# Mutating a minibinder against a Mucilaginibacter PH domain-containing protein

Target, a PH domain-containing protein from Mucilaginibacter (possibly one domain of it): MAITAKRIPLVLKYFGESASEGAYTKIITEDNKHEYEELLHYLQSDEIPLIVCRLNTGDWTLLTTHRVLSMNSEGLRIMNHAELTYCDVDRKWEIANRARSLADFSKIVLRDVNNKTFTLTIEKGYPMGGFLNALSFIQGLFPKEK

Starting minibinder: MKFKLEDNIKKKGQRVFMFTLNGKLYYMKVTIEKDDDPKSGKVKKARVELYGDSDFTPVKSPKVKVSFENGNPVITVSEDDDDEVTIRFIDDDD

Here is the predicted structure of the unmutated complex.
Amino acid sequence: MAITAKRIPLVLKYFGESASEGAYTKIITEDNKHEYEELLHYLQSDEIPLIVCRLNTGDWTLLTTHRVLSMNSEGLRIMNHAELTYCDVDRKWEIANRARSLADFSKIVLRDVNNKTFTLTIEKGYPMGGFLNALSFIQGLFPKEK
Amino acid sequence: MKFKLEDNIKKKGQRVFMFTLNGKLYYMKVTIEKDDDPKSGKVKKARVELYGDSDFTPVKSPKVKVSFENGNPVITVSEDDDDEVTIRFIDDDD
Repeated sequence: MAITAKRIPLVLKYFGESASEGAYTKIITEDNKHEYEELLHYLQSDEIPLIVCRLNTGDWTLLTTHRVLSMNSEGLRIMNHAELTYCDVDRKWEIANRARSLADFSKIVLRDVNNKTFTLTIEKGYPMGGFLNALSFIQGLFPKEK
Repeated sequence: MKFKLEDNIKKKGQRVFMFTLNGKLYYMKVTIEKDDDPKSGKVKKARVELYGDSDFTPVKSPKVKVSFENGNPVITVSEDDDDEVTIRFIDDDD
């Protein structure tokens, strides 16, 4: 299942549009997608990339019409939108790492229909909030069957 | 940031949002609770927790208003009449 074309603008609105972009977090457009070709090789032919957070070559998160792809030292992790049942700030991590304000938050925990989890690392500040908002919207779009 | 546009969001479970109101960042958790009473049938409550600090201590300001439209929650967070955030849950539109 995929986000329909009419819903793409709504995903971007929940993200916060350009106001939630940062140094590492961008809405992907025809003008900038060439900067991410290495990441886009993971996508299916009908899959449209929407928002990327690339902290460095080996540490990135890509939100698409179909899924969230997350690369880090543990390898590639994927959350299909139709399987996403939970997303939240990783409170345990943020408290343990003594975040001094909400603007310091950078960790989003995702859980799937099989109760498996993994954590995204997103550029702190508005990009983090925008990613969380977009995922909260997406979580509600698809029926979840277990 | 304003979330006045609606799209269908599944009414069960938890949703979390981070937004700015009057230049301050907030974290909001909305928990949709179904009524166990067979007579009422559907969503009975939308519980809202609002936090303005990284220690997750609930805040009492800004004002949080929970109302229902067509059985779906509408959450409004405001500090004054001109600055507000609205999140609207709606039924799926087939």

All structures and effects on binding described here are a prediction model's presumably reasonable guesses, and none was measured.

## Variant 1: Q14I/Y27E

Predicted affinity fell with Q14I/Y27E, so the starting sequence remained the working design. On the binder's third strand, Tyr27 had hydrogen-bonded to target Asp88 and Arg91 and packed against Val89. Glutamate formed a salt bridge with Arg91 but lost Val89 and put negative charge beside Asp88, a plausible cost. On the second strand, Ile14 kept the backbone hydrogen bond to target Gln139 and added packing on Tyr86.

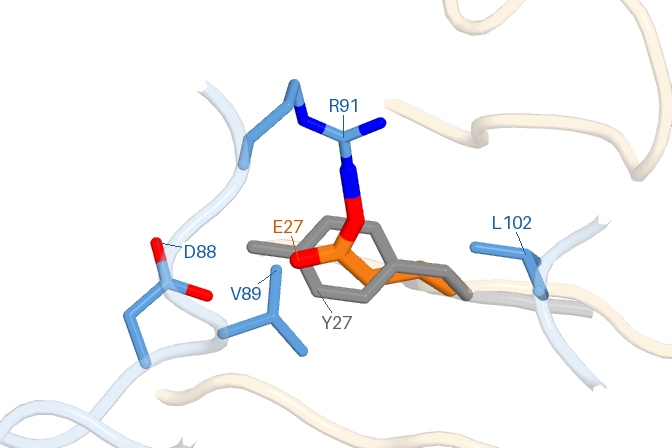
Y27E, with the old side chain in gray, the new one in orange and target Asp88, Val89, Arg91 and Leu102 in blue. Only one of the repeated predictions is pictured each time, with dashes for its possible hydrogen bonds; the description keeps to bonds found in a majority of the models.

## Variant 2: D7E/G52R

D7E/G52R was predicted to impair binding severely and was dropped. Binder loop residue Asp7 had paired with target Arg7 and rested on Phe137. The longer glutamate kept the charge but lost both contacts, hydrogen-bonding to target Tyr14 instead. In another binder loop, Arg52 only grazed target Leu102, as glycine had.

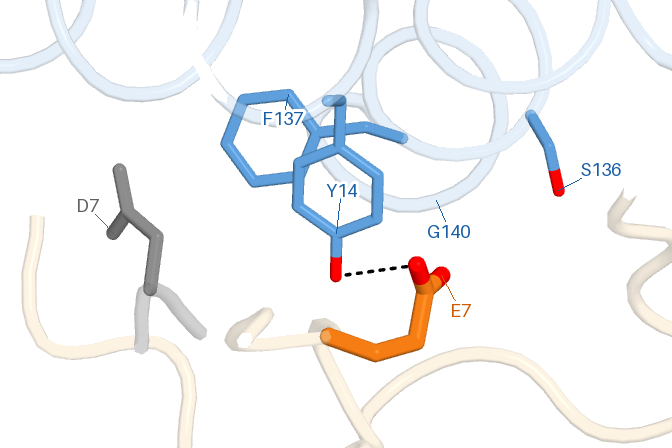
D7E near target Tyr14, Ser136, Phe137 and Gly140, with the old binder laid onto the new pose.

## Variant 3: V16E/D53E

With V16E/D53E, predicted affinity fell steeply, and the variant was discarded. The model could not place it reliably. Val16, on the binder's second strand, had packed against target Asp88 and Leu132, so glutamate there would probably crowd an acid and a hydrophobic side chain. Binder loop residue Asp53 had only brushed target Leu102, though its mutation may also have mattered.

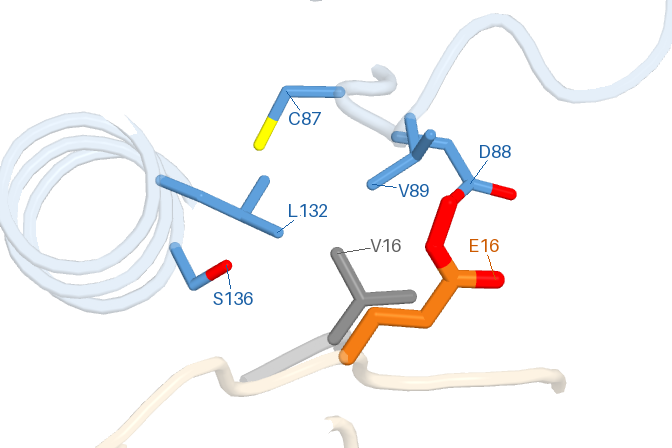
V16E among target Cys87, Asp88, Val89, Leu132 and Ser136.

## Variant 4: D7E/K10E

The pair D7E/K10E was predicted to be harmful and was not kept. Binder Glu7 stayed on target Phe137 this time but again lacked the salt bridge to Arg7. In the same loop, binder position 10 lost most of its packing on target Gly140. Either loss could have loosened the loop.

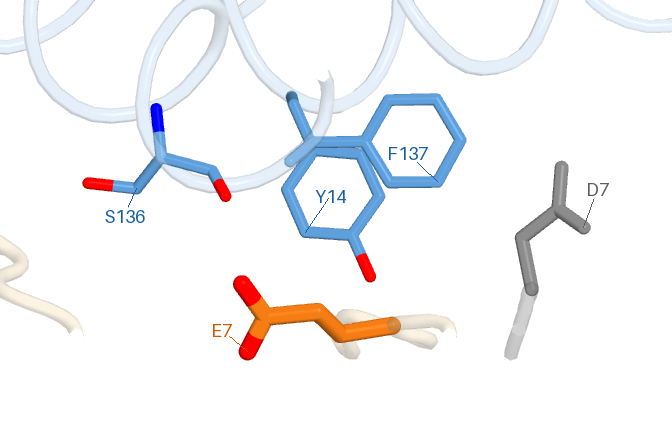
D7E near target Tyr14, Ser136 and Phe137, with the old binder laid onto the new pose.

## Variant 5: Q14E/F17L

Q14E/F17L left predicted affinity about the same, and the working design stood. Both mutations lay on the binder's second strand. Glu14 lost the backbone hydrogen bond to target Gln139, while Leu17 kept phenylalanine's packing on target Asn133 but no longer reached Tyr14. New packing between binder Thr20 and target Tyr126 may have compensated.

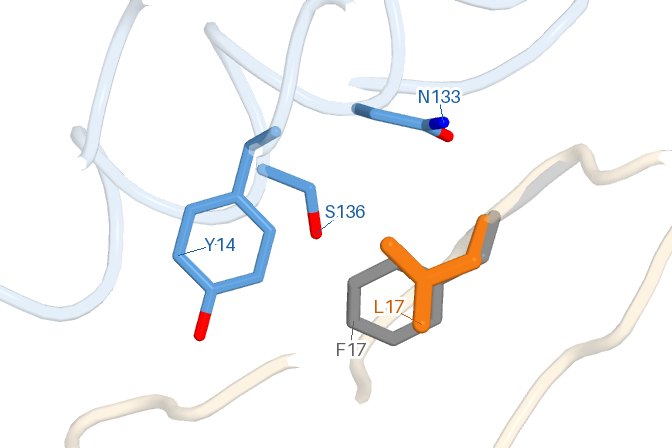
F17L beside target Tyr14, Asn133 and Ser136.

## Variant 6: G13D/F17L

Predicted affinity rose with G13D/F17L, which became the working design. Binder Gly13, on the second strand, had made no lasting contact. Asp13 lightly touched target Gln139, and Leu17 only skimmed target Leu132 and Asn133. The pose shifted, however: binder Met1 packed on target Tyr14 and Asn133, and the backbone of binder Lys2 hydrogen-bonded to that tyrosine. This engagement of the N-terminus seemed a likelier explanation than either new side chain's own contacts.

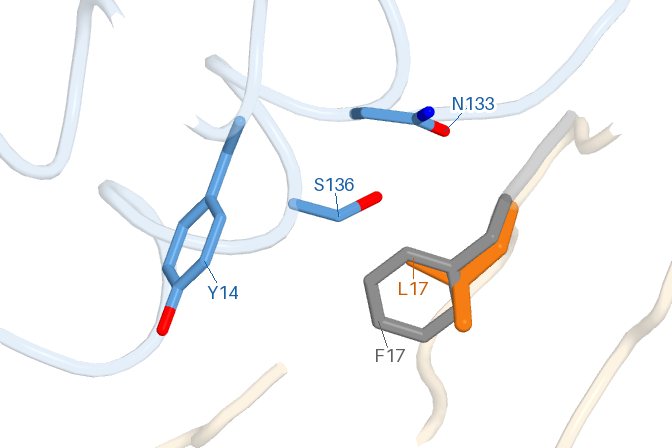
F17L with target Tyr14, Asn133 and Ser136.

## Variant 7: E6P/L25M

E6P/L25M was predicted to be harmless, but offered no gain and was set aside. On the binder's first strand, Glu6 had only fringe contacts, and proline merely grazed target Gly140. On the third strand, Met25 kept leucine's packing on target Leu102 and traded Ala103 for Tyr126, apparently an even exchange between hydrophobic side chains.

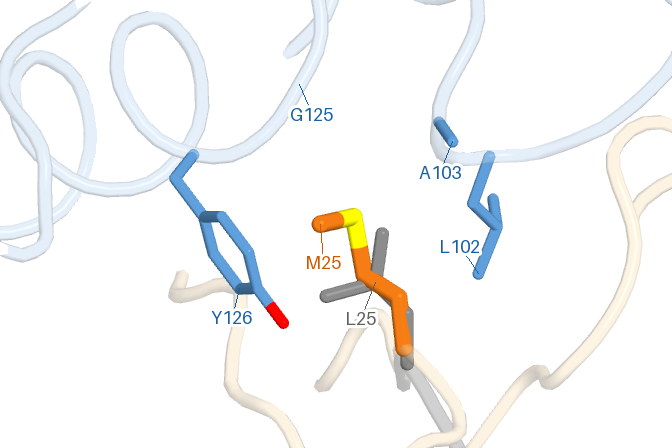
L25M among target Leu102, Ala103, Gly125 and Tyr126.

## Variant 8: Q14F/V16A/N72L

The triple mutation Q14F/V16A/N72L was predicted to improve binding and was carried forward. Binder Phe14 kept the backbone hydrogen bond to target Gln139 and added packing on Tyr86 and Asp88, a strand surface that may suit a broad ring. Binder Ala16, though smaller than valine, still packed on target Asp88 and Leu132 and bonded to Ser136 through its backbone. Leu72, on the binder's sixth strand, made no lasting contact, like the asparagine before it. Binder Glu6 and Asp7 also gained hydrogen bonds to target Gln139 and Lys144, respectively. No single mutation could be credited.

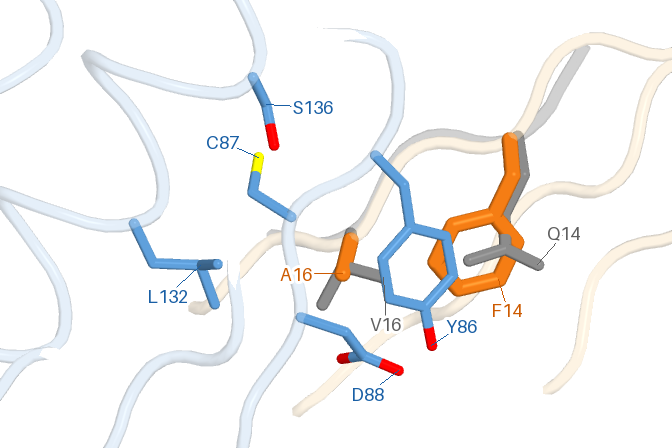
V16A and Q14F against target Tyr86, Cys87, Asp88, Leu132 and Ser136.

## Variant 9: K2P/D93T

K2P/D93T lowered predicted affinity and was abandoned. Pro2, on the binder's first strand, kept the backbone hydrogen bond to target Tyr14 and added packing there, but binder Met1 left target Asn133. In the binder's tail, Asp93 had formed a salt bridge with target Arg7. Neutral threonine offered only a hydrogen bond, probably a poorer match for that positive charge.

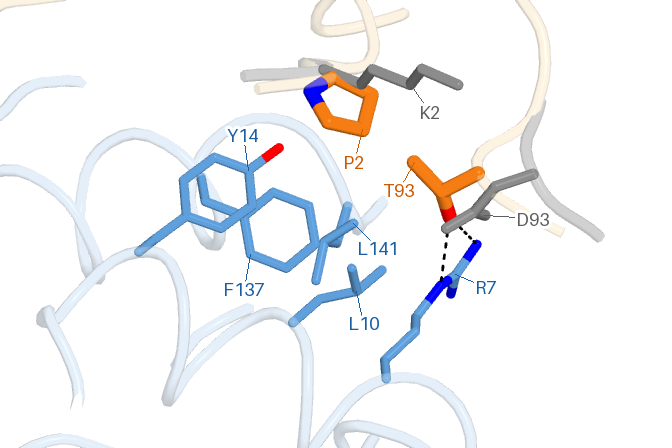
D93T and K2P with target Arg7, Leu10, Tyr14, Phe137 and Leu141.

## Variant 10: N8D/R15M/D94E

N8D/R15M/D94E was predicted to be very harmful, leaving the working design unchanged. Binder Arg15, on the second strand, had hydrogen-bonded to the backbone of target Ser136, which methionine's side chain cannot do. Binder loop position 8 lost its packing on target Lys144. At the binder's C-terminus, Glu94 lost the salt bridges aspartate had made with target Lys6 and Arg7. Any of these losses could have contributed.

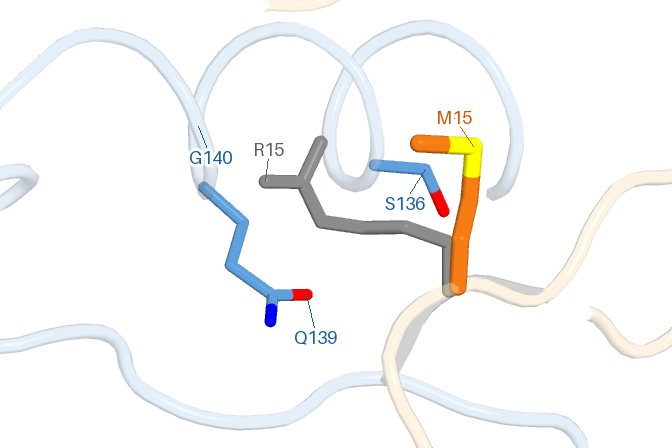
R15M beside target Ser136, Gln139 and Gly140.

## Variant 11: F14Y/F56A

A fall in predicted affinity followed F14Y/F56A, and neither mutation was kept. Binder Tyr14 preserved the phenylalanine's contacts and added a hydrogen bond to target Asp88. Binder loop residue Phe56 had packed on target Ile95, whereas alanine made no lasting contact. Removing this hydrophobic ring seemed the likelier cost, although a backbone bond between binder Asp7 and target Lys144 also disappeared.

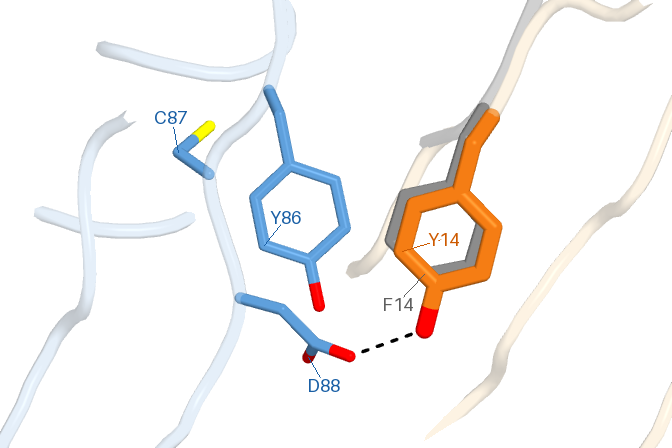
F14Y against target Tyr86, Cys87 and Asp88.

## Variant 12: K4E/D7S

K4E/D7S was predicted to be helpful and gave the new working design. Lys4, on the binder's first strand, had sat near target Arg7. Glutamate removed that clash of like charges, and its backbone hydrogen-bonded to target Tyr14. Binder Ser7 gave up aspartate's backbone bond to target Lys144 and only brushed Gly140.

The first strand also settled differently, with binder Phe3 on target Asn133, binder Leu5 on target Phe137, and binder Glu6 paired with target Arg7. Better charge matching and this repacking plausibly explained the gain, though the two mutations were not separated.

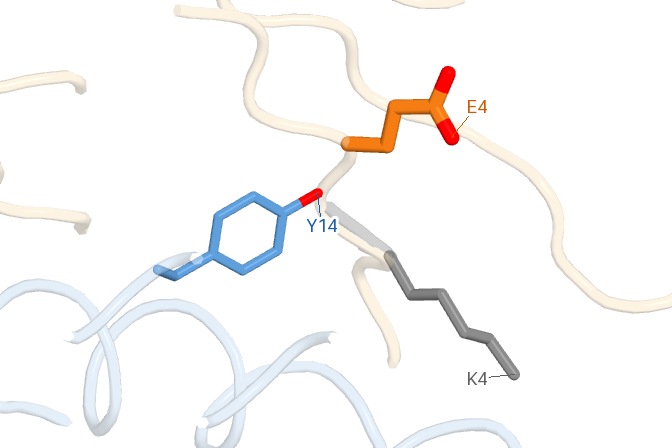
K4E beside target Tyr14, with the old binder laid onto the new pose.

## Variant 13: S7T/D92Y

Predicted affinity held steady with S7T/D92Y, which was not adopted. Binder Thr7 grazed target Gly140 just as serine had. In the binder's tail, Tyr92 replaced aspartate's salt bridges to target Lys6 and Arg7 with packing on the same residues. A ring lying against these long side chains may have made up for the lost charge pairing.

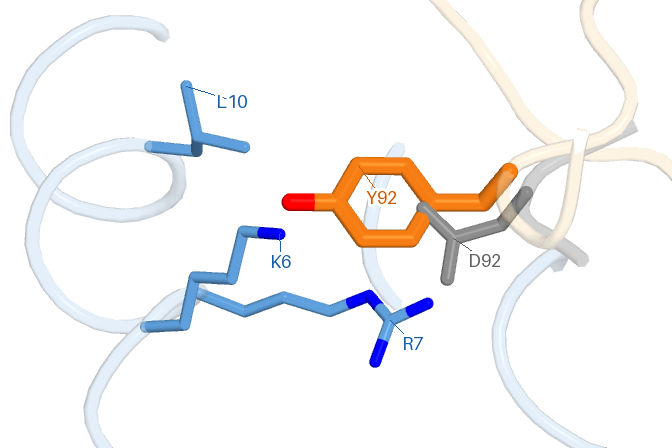
D92Y near target Lys6, Arg7 and Leu10.

## Variant 14: E4D/M18R/D53E

E4D/M18R/D53E sharply reduced predicted affinity and was dropped. No dependable pose emerged, leaving only the old contacts as clues. Met18, on the binder's second strand, had nestled among target Leu102, Phe105, Met128 and Gly129, a nonpolar patch likely to resist arginine's charge. Binder Glu4 had bonded to target Tyr14 through its backbone, and binder Asp53 to the backbone of target Leu102. Changing the length of either acid may have added to the damage.

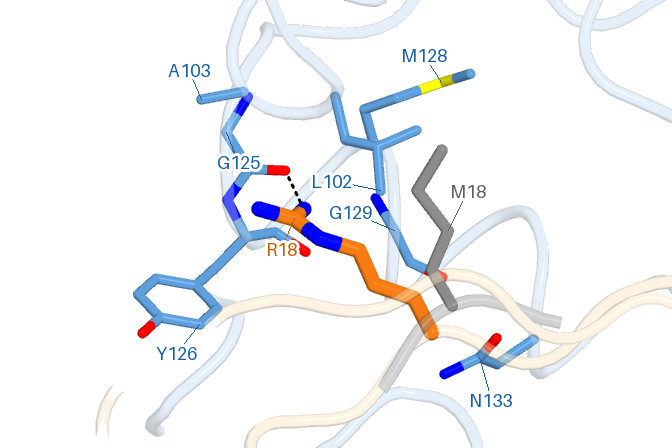
M18R among target Leu102, Ala103, Gly125, Tyr126, Met128, Gly129 and Asn133.

## Variant 15: N8H/I9R

The loop mutations N8H/I9R were predicted to impair binding greatly and were discarded. Here too the binder's placement was uncertain. Binder Asn8 had hydrogen-bonded to the backbone of target Gly140, Leu141 and Lys144, while binder Ile9 had packed on target Thr85, Gln139 and Lys144. Histidine may have fitted that network poorly, and arginine could have been repelled by the target lysine.

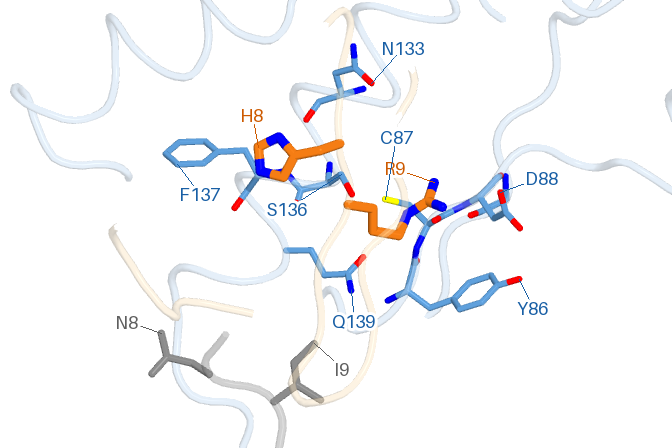
I9R and N8H laid onto the earlier design's pose, with target Tyr86, Asp88, Ser136, Phe137 and Gln139 among the residues drawn.

## Variant 16: N8K/L17F

N8K/L17F made little difference to predicted affinity, so the working design was retained. Binder Lys8 lost several of asparagine's hydrogen bonds and approached the like charge of target Arg7, yet kept a backbone bond to Gly140 and packed along Leu141, Phe142 and Pro143. Binder Phe17 packed on target Ser136, where leucine had used Asn133. The added packing may have offset the polar losses.

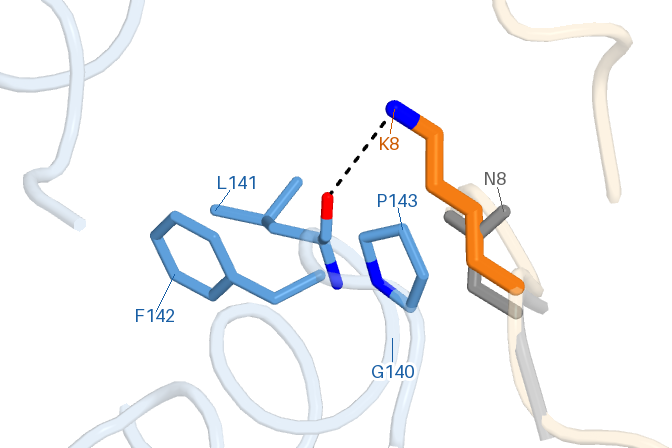
N8K along target Gly140, Leu141, Phe142 and Pro143.

## Variant 17: L5V/L17Q

Under L5V/L17Q, predicted affinity fell a long way, and the variant was set aside. The shorter valine at binder position 5 no longer reached target Phe137, and polar Gln17 hardly met target Asn133. Binder Met1 and Phe3 also came off target Tyr14, suggesting that the N-terminal contacts relied on hydrophobic support from one or both leucines.

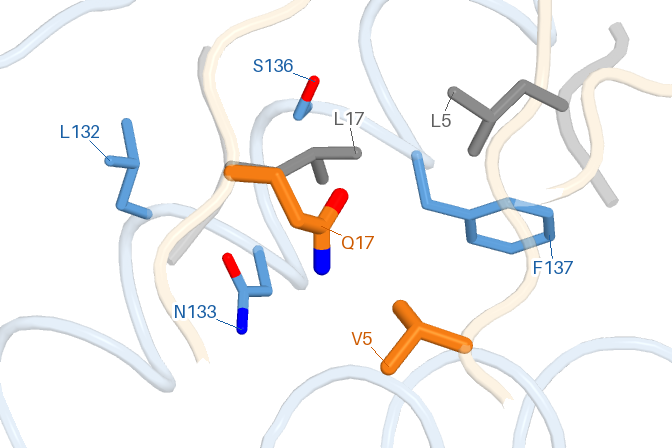
L17Q and L5V near target Leu132, Asn133, Ser136 and Phe137.

## Variant 18: R15N/L17I

R15N/L17I was predicted to be highly harmful and was not carried forward. Binder Asn15, much shorter than arginine, lost the hydrogen bond to the backbone of target Ser136. Binder Ile17, branched closer to the backbone than leucine, only skimmed target Asn133. The pose shifted, and binder Met1 and Glu4 lost target Tyr14. Either mutation might have unseated the second strand.

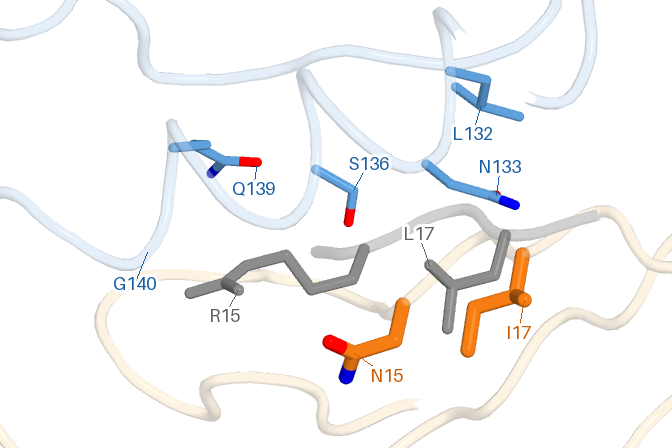
R15N and L17I beside target Leu132, Asn133, Ser136, Gln139 and Gly140.

## The final design

Variant 12 was the best overall, carrying K4E/D7S/G13D/Q14F/V16A/F17L/N72L. Its predicted affinity was far above the starting design's, and its interface was modelled with confidence.

Final minibinder: MKFELESNIKKKDFRALMFTLNGKLYYMKVTIEKDDDPKSGKVKKARVELYGDSDFTPVKSPKVKVSFENGLPVITVSEDDDDEVTIRFIDDDD

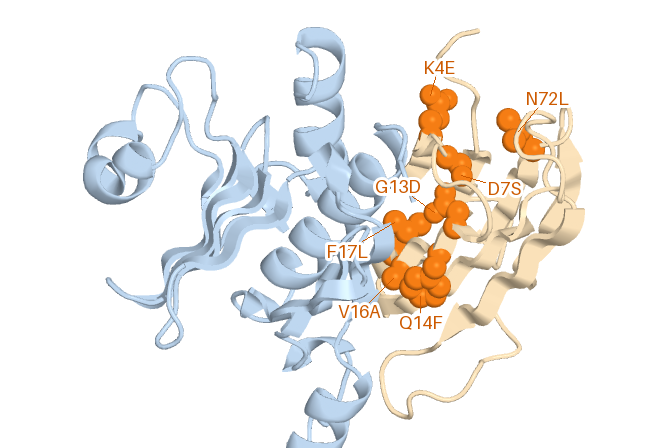
The final complex, with the target in pale blue, the binder in pale orange and side chains that differ from the start as orange spheres.

## What this target wants from a binder

The predictions favored a second strand whose backbone, at binder positions 14, 16 and 18, hydrogen-bonded to target Gln139, Ser136 and Asn133. Along it, they favored phenylalanine at 14 against target Tyr86 and Asp88, a small nonpolar residue at 16, leucine or phenylalanine at 17, and methionine at 18 in the patch around target Phe105. Arginine at 15 reached the backbone of target Ser136, and both variants replacing it fared badly.

At the N-terminus, the favored arrangement put binder Met1 and Phe3 on target Tyr14 and binder Leu5 on target Phe137. Acids at binder positions 4 and 6 and in the tail suited the basic region around target Arg7, although tyrosine was tolerated at 92. The first loop did well with serine or threonine at 7, asparagine or lysine at 8, and isoleucine at 9. Elsewhere, binder Tyr27 bonded to target Asp88, while binder Phe56 and a hydrophobic residue at 25 covered the surface around target Leu102.

The predictions argued against charge at binder positions 9, 16 and 18, glutamate at 7, 27 and 53, and smaller side chains at 5, 15 and 56. Every variant combined mutations, so these preferences remain inferences about individual positions.